# Fitting a nanobody to the strands of a DUF4936 protein

The surface this nanobody covers is a set of beta strands, with a little adjoining loop, on a DUF4936 domain-containing protein from Oxalobacteraceae. It mixes aromatic and other hydrophobic side chains with charged ones.

Target sequence: MSTNLYIYYKVAASRAQEFDHAAAAMQAELSLQHQVNTALKRSAEIKDEHHTWMEVYSSVPPDFVQVIDLAVAKHGLAALIDGPRHTEFFVNISSCA

Starting nanobody: EVKLVESGGGLVQPGGSLRLSCAASGFTFSKYHMAWYRQTPGKQRDLVADIFVPGFTEYGDSVKGRFTISRDNTKNTVYLQMNSLKPEDTAVYYCTASESGRPRTAEGNVSWGQGTQVTVSS

Here is the predicted structure of the unmutated complex.
């Protein structure tokens, strides 16, 4: 069985480059330390001067949301994110084979 | 209440294309993640494609690059464009709706349609 996490939120378009650099550094550290697959996506359109971003984590160990939350704090991402982080937690049945 | 009606299935030759539609009613469509699953006889339901509320998409590995999920919030409809079809794509395809923010399994906290048969045969 594998578990995937999808976390999305809004970041001001004016801070997109700053956010991208910080988020990439955070995800590189998480991937190295925990052997999880990572991806980062951004909406093509801007709404209310914001992009929507989504972090993707595949094959995560138990309690990995807490690890991500600590990494978010370490890398200062909270200061760049406007509004809530929406976390979607999926167990992929076809990946259990 | 929640109602999902799939259409567009049928018989197609290998390499062909098919477009599935799913008409949704009974809930606030724009607030739900939508997905397509498929099932062959004797096997578990497999995720084919997901489309999240903000519009991001995810695909099962076996269909990535060949299938495209999309949604039209003005028509309360989700679509699956299937290109380069292979015999292994033969299955019943199900439209699903999931409320965002709830932990779920592939089948838990999910509303299901009745399904539409896709058959890829030479």
């Amino acid at each position: 069985m594998s578990t995937n996490l999808y976390i999305y939120y809004k970041v001001a378009a004016s801070r997109a480059q700053e956010f991208d650099h910080a988020a990439a550094a955070m995800q590189a550290e998480l991937s190295l330390q925990h052997q999880v697959n990572t991806a980062l996506k951004r909406s093509a359109e801007i709404k209310d001067e914001h992009h929507t971003w989504m972090e993707v984590y595949s094959s995560v160990p138990p309690d990995f949301v807490q690890v991500i939350d600590l990494a978010v704090a370490k890398h200062g991402l909270a200061a760049l994110i406007d509004g809530p982080r929406h976390t979607e937690f999926f167990v992929n049945i076809s990946s259990c084979a | 209440e929640v109602k999902l009606v799939e259409s567009g299935g049928g018989l197609v030759q290998p390499g062909g294309s098919l477009r599935l539609s799913c008409a949704a009613s009974g809930f606030t469509f724009s607030k739900y993640h939508m997905a397509w699953y498929r099932q062959t006889p004797g096997k578990q339901r497999d995720l084919v494609a997901d489309i999240f509320v903000p519009g991001f998409t995810e695909y099962g590995d076996s269909v990535k690059g060949r299938f495209t999920i999309s949604r039209d919030n003005t028509k309360n409809t989700v679509y699956l464009q299937m290109n380069s079809l292979k015999p292994e794509d033969t299955a019943v395809y199900y439209c699903t709706a999931s409320e965002s923010g709830r932990p779920r399994t592939a089948e838990g906290n999910v509303s299901w349609g009745q399904g539409t048969q896709v058959t890829v045969s030479s």

Residues are numbered sequentially along each chain, not by an antibody scheme. The binder's CDR2 loop lies over the target's Tyr6, Lys41 and Met54, CDR1 meets its Tyr8 and Glu88, and CDR3 follows its stretch from Glu88 to Ile93.

All structures and outcomes here come from computation, not experiment. Each step makes one or more swaps in the current lead, the best design so far.

## Step 1: F56N

Problem: Is F56N, in CDR2, likely to harm binding?

Solution: Yes, predicted binding falls sharply. The binder's Phe56 rests against the target's Lys41, Arg42, Ser43, Thr52, Trp53 and Met54. With asparagine, no reliable binding arrangement emerges, probably because a small polar amide cannot cover the patch as a broad ring does.

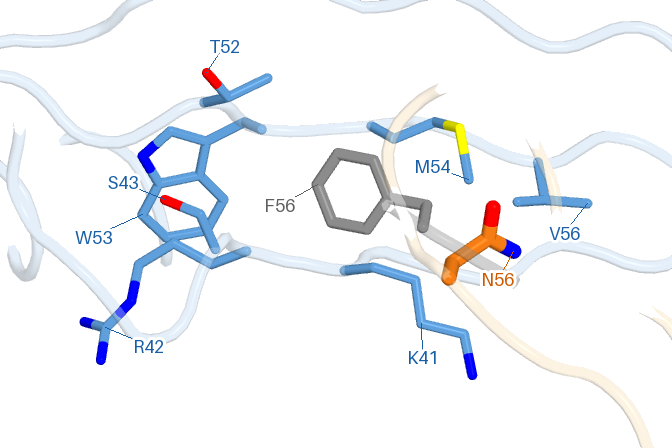
F56N beside target residues Lys41 to Ser43 and Thr52 to Met54, with the old side chain gray, the new one orange and the target's residues blue. Throughout, dashed lines are the polar contacts of just the one model drawn; a bond that most other predictions lack is treated as absent in the text.

## Step 2: F52W/F56T

Problem: True or false: the CDR2 pair F52W/F56T changes binding very little.

Solution: False; modelled binding deteriorates greatly. The binder's Phe52 sits on the target's Tyr6, Met54 and Phe90, and the variant cannot be placed with confidence. Tryptophan may crowd that site, or threonine may leave the Phe56 patch bare; this step cannot separate the two.

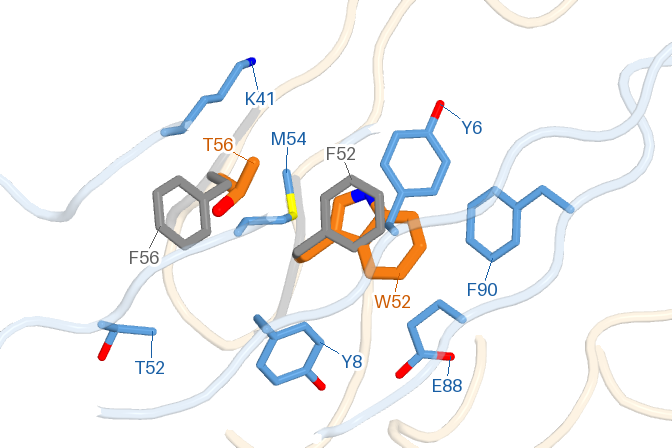
F52W/F56T laid onto the earlier pose, near target residues including Tyr6, Lys41, Met54 and Phe90.

## Step 3: E107G

Problem: Does E107G, in CDR3, enhance binding?

Solution: No, it reduces predicted binding. The binder's Glu107 has no lasting contact with the target, so contacts do not explain why the variant's placement becomes uncertain. Glycine may make the loop too flexible.

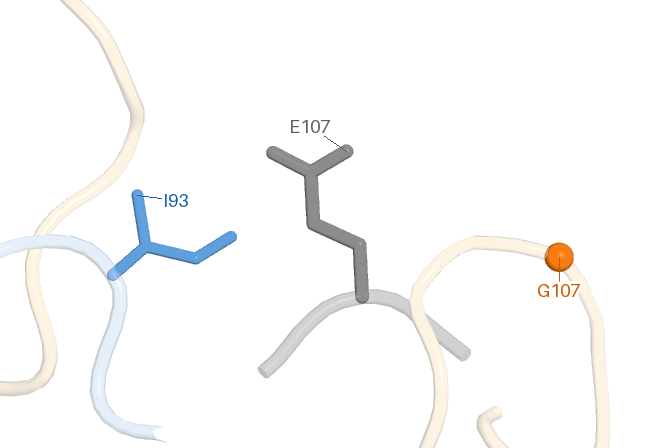
E107G laid onto the earlier pose, with the target's Ile93.

## Step 4: R102K

Problem: Is R102K, in CDR3, likely to hurt binding?

Solution: No, it is predicted to help, and this variant becomes the current lead. The binder's Arg102 only grazes the target's Glu88, while lysine keeps the positive charge and brushes both Glu88 and Phe89. Such faint contacts offer little explanation for the gain.

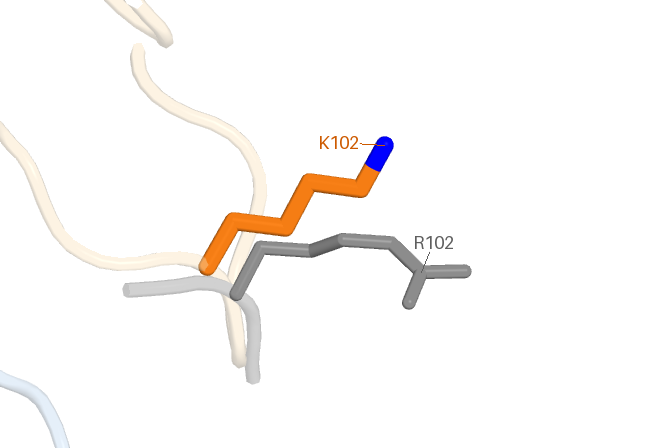
R102K, with no target residue close enough to draw.

## Step 5: T105R

Problem: True or false: compared with the current lead, T105R in CDR3 makes little difference.

Solution: False; computed binding is far worse. The binder's Thr105 nestles against the target's Val91, whereas the arginine variant has no dependable fit. A long, charged side chain is plausibly a poor partner for a small hydrophobic one.

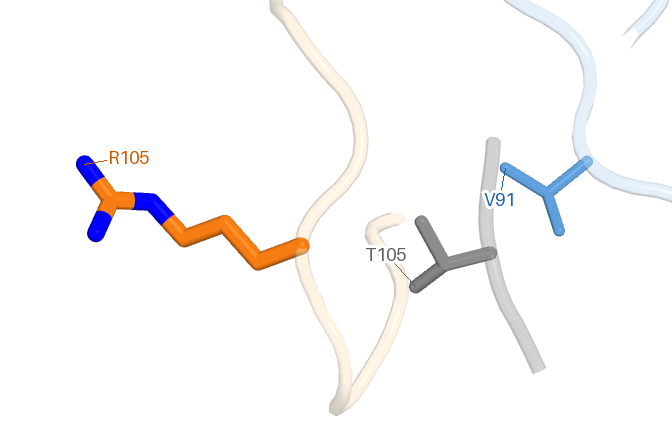
T105R laid onto the earlier pose, beside the target's Val91.

## Step 6: T105S/E107G

Problem: Does the CDR3 pair T105S/E107G strengthen binding?

Solution: No, it greatly weakens predicted binding. Serine removes a methyl group from the binder residue facing the target's Val91, and the modelled complex becomes unreliable. E107G was already unfavorable alone, so the loss cannot be assigned to serine from this step.

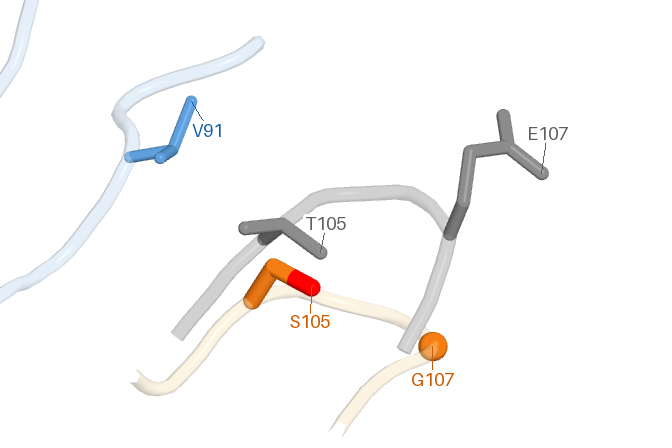
T105S/E107G, with the target's Val91.

## Step 7: G101R

Problem: Is G101R, in CDR3, likely to be harmful?

Solution: Yes, the predicted harm is large. The binder's Gly101 hydrogen-bonds through its backbone to the target's Glu88. Arginine might seem a natural partner for that acid, yet the variant finds no convincing position. The loop may need glycine's small size or unusual backbone angles here.

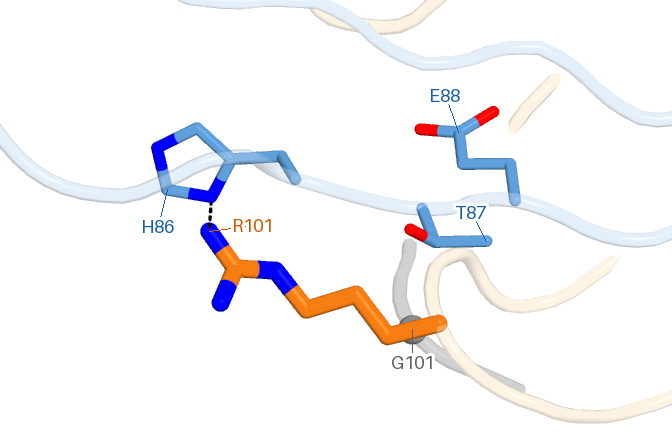
G101R near the target's His86, Thr87 and Glu88.

## Step 8: R104H

Problem: True or false: R104H, in CDR3, leaves binding about the same.

Solution: False; expected binding drops steeply. The binder's Arg104 forms backbone-to-backbone hydrogen bonds with the target's Phe89 and Val91 and lies against Phe90. With histidine, the arrangement is in doubt. Histidine could make the same backbone bonds, which suggests that arginine's long side chain matters too.

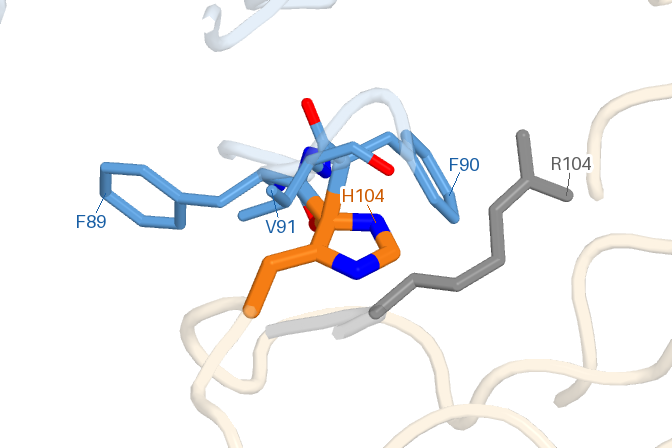
R104H beside the target's Phe89, Phe90 and Val91.

## Step 9: F52V

Problem: Does F52V, in CDR2, improve binding?

Solution: No, modelled binding is much weaker. The swap removes the binder's ring from the target's Tyr6, Met54 and Phe90, and no trustworthy complex results. Valine is hydrophobic as well, but probably too short to span this cluster.

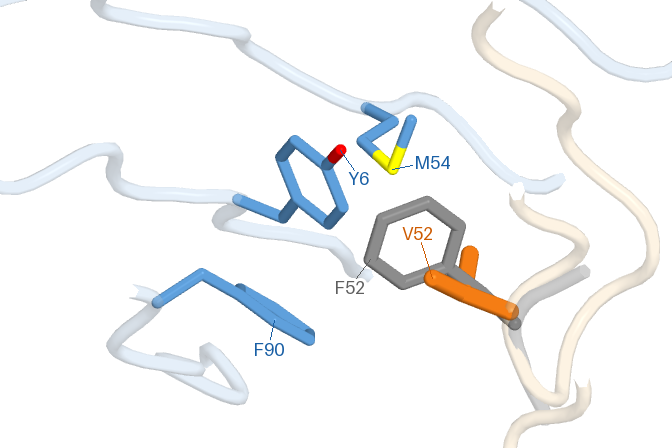
F52V among the target's Tyr6, Met54 and Phe90.

## Step 10: S98T

Problem: Is S98T, in CDR3, likely to damage binding?

Solution: No, it brings a large predicted benefit and joins R102K in the current lead. Neither serine nor threonine at binder position 98 touches the target consistently, so contacts do not explain the result. Branched threonine may steady the base of the loop.

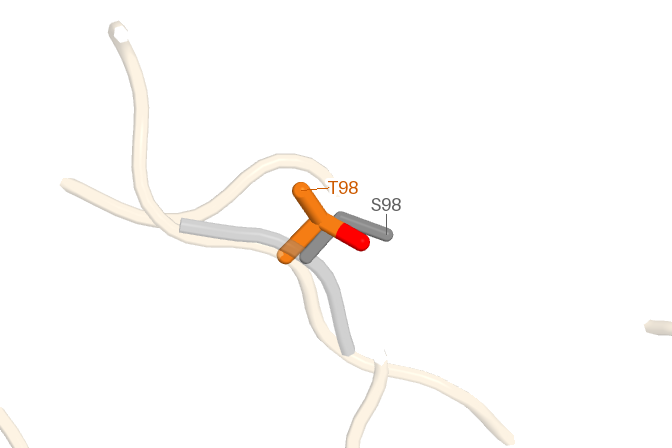
S98T, with no target residue near enough to show.

## Step 11: G101R

Problem: True or false: with the binder's Thr98 in place, G101R changes binding very little.

Solution: False; predicted binding again deteriorates badly. The binder's Gly101 still bonds through its backbone to the target's Glu88, and the arginine variant again lacks a credible fit. The nearby threonine does not appear to relax the preference for glycine.

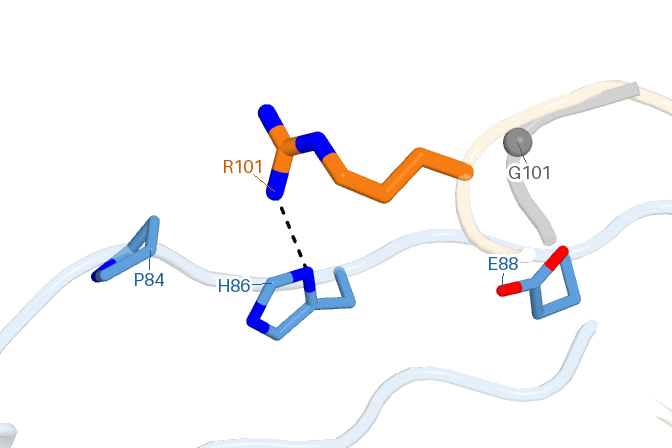
G101R near the target's Pro84, His86 and Glu88.

## Step 12: V110I

Problem: Does V110I, in CDR3, enhance binding?

Solution: Yes, it enhances computed binding and is carried forward. The binder's Val110 and its replacement both only skim the target's Ile93. An extra carbon may suit that hydrophobic neighbor, although the contacts show no clear change.

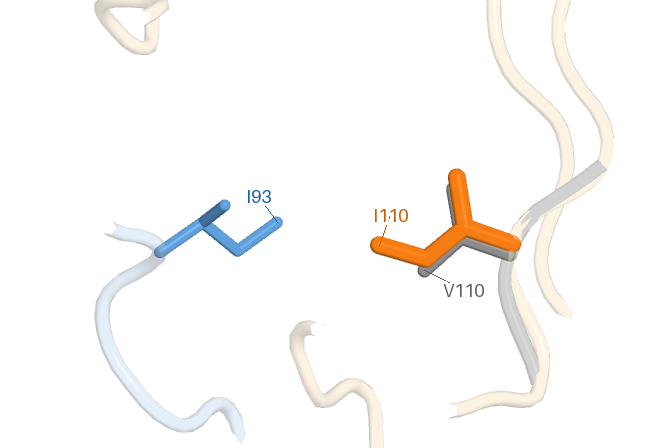
V110I beside the target's Ile93.

## Step 13: T105S

Problem: Is T105S on its own likely to harm binding?

Solution: Yes, the predicted loss is severe. The binder's Thr105 sits snugly on the target's Val91, while serine hardly reaches it. In this version of the loop, threonine's methyl group seems to maintain the contact.

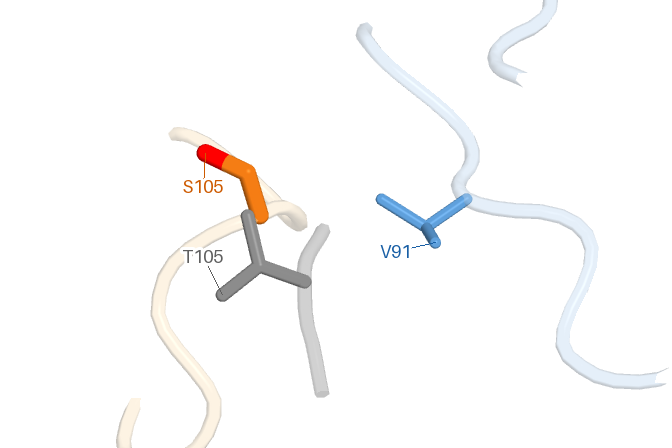
T105S beside the target's Val91, with the old binder laid onto the new pose.

## Step 14: T105V

Problem: True or false: T105V has little effect on binding.

Solution: False; modelled binding deteriorates. Valine at binder position 105 leans on the target's Val91 just as threonine does, so contacts do not account for the loss. The two have similar shapes, suggesting that threonine's hydroxyl contributes something.

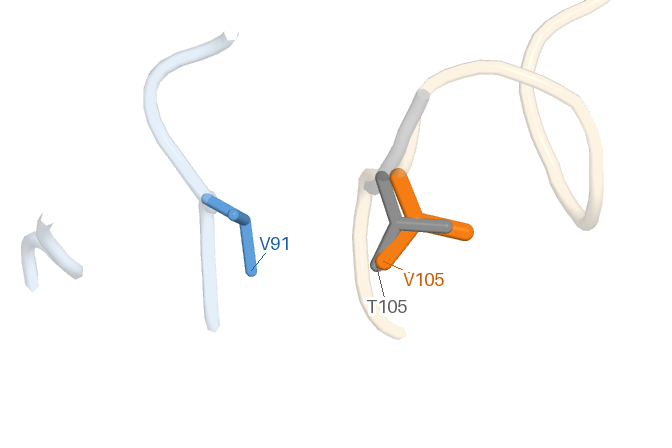
T105V beside the target's Val91.

## Step 15: P103I/T105S

Problem: Does the CDR3 pair P103I/T105S improve binding?

Solution: Yes, predicted binding improves, and both swaps enter the current lead. Where the binder's Pro103 has only a glancing contact with the target's Phe89, isoleucine settles against it. Ser105 now keeps the packing that threonine makes with the target's Val91.

Since T105S alone is strongly unfavorable on the same lead, the rescue points to P103I. Replacing rigid proline may add hydrophobic contact while letting the loop bring serine closer. Whether serine beats threonine alongside Ile103 is untested.

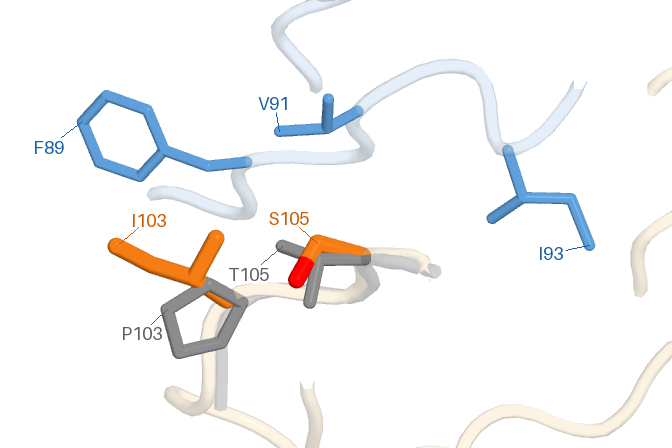
P103I/T105S with the target's Phe89, Val91 and Ile93.

## Step 16: I103S

Problem: Is I103S likely to hurt binding?

Solution: Yes, expected binding suffers greatly. Serine retains only a trace of isoleucine's contact with the target's Phe89, and the binder's Asp50 also loses its contact with the target's Phe90. Hydrophobic bulk here probably helps seat more than its own loop.

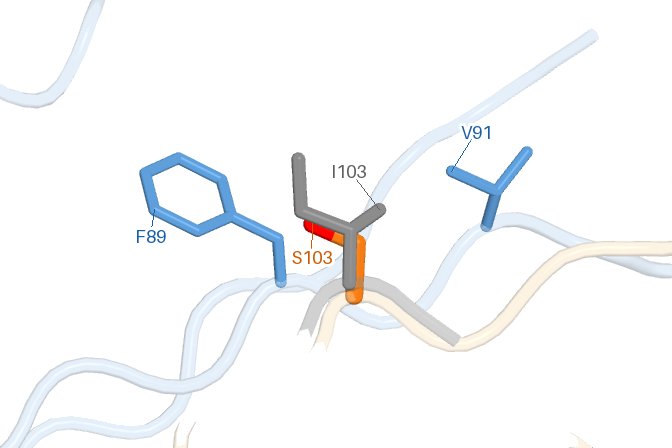
I103S near the target's Phe89 and Val91.

## Step 17: F56L/R104L

Problem: True or false: F56L/R104L, spanning CDR2 and CDR3, changes binding very little.

Solution: False; computed binding is far poorer, and the current lead stands. The binder gives up both the ring on the patch around the target's Trp53 and the arginine along its Phe90, leaving its placement unresolved. Leucine may be an inadequate substitute at either site, but neither swap is isolated.

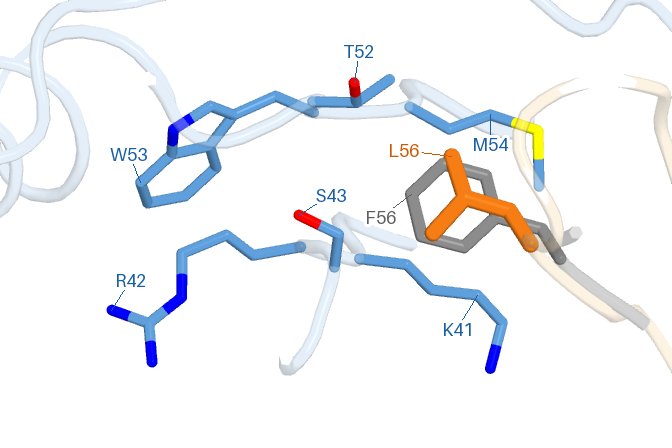
F56L beside target residues Lys41 to Ser43 and Thr52 to Met54.

## What this target wants from a binder

The best design is the one from step 15. It carries S98T/R102K/P103I/T105S/V110I, has a confidently modelled interface, and is predicted to bind far better than the start.

Final nanobody: EVKLVESGGGLVQPGGSLRLSCAASGFTFSKYHMAWYRQTPGKQRDLVADIFVPGFTEYGDSVKGRFTISRDNTKNTVYLQMNSLKPEDTAVYYCTATESGKIRSAEGNISWGQGTQVTVSS

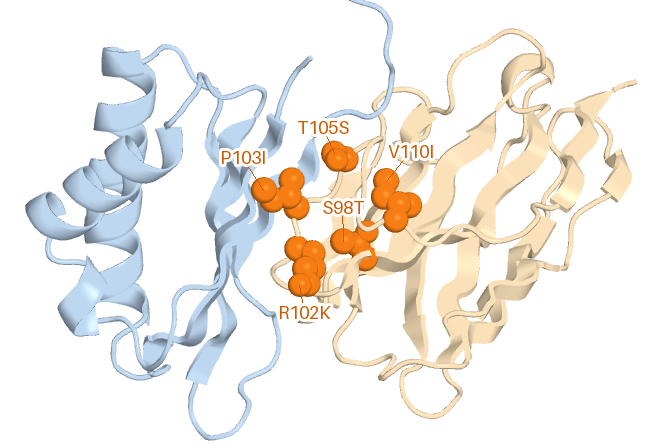
The final complex, with the target pale blue, the binder pale orange and the side chains that differ from the start as orange spheres.

In CDR2, the predictions favor phenylalanine at binder positions 52 and 56, both touching the target's Met54. Polar contacts accompany these rings: the binder's Glu58 forms a salt bridge with the target's Lys41, and the binder's His33 and Ser100 hydrogen-bond to the target's Glu88, though no swap tests them.

In CDR3, they favor Gly101 at the target's Glu88, hydrophobic Ile103 on its Phe89, and Arg104 pairing with the strand backbone while covering its Phe90. Against the target's Val91, binder position 105 does best with a small hydroxyl-bearing side chain: threonine, or serine when Ile103 is present. The binder's Ile110 ends up against the target's Ile93, together with the binder's Ala106 and framework residues Tyr37 and Trp112. Thr98 and Lys102 in the binder are also favored despite little or no direct contact.

The predictions argue against shrinking either CDR2 ring, putting arginine at binder position 101 or 105, replacing Arg104, or introducing serine at 103 or glycine at 107. They also favor judging neighboring swaps together, since a side chain that is costly alone can be acceptable once the loop around it changes.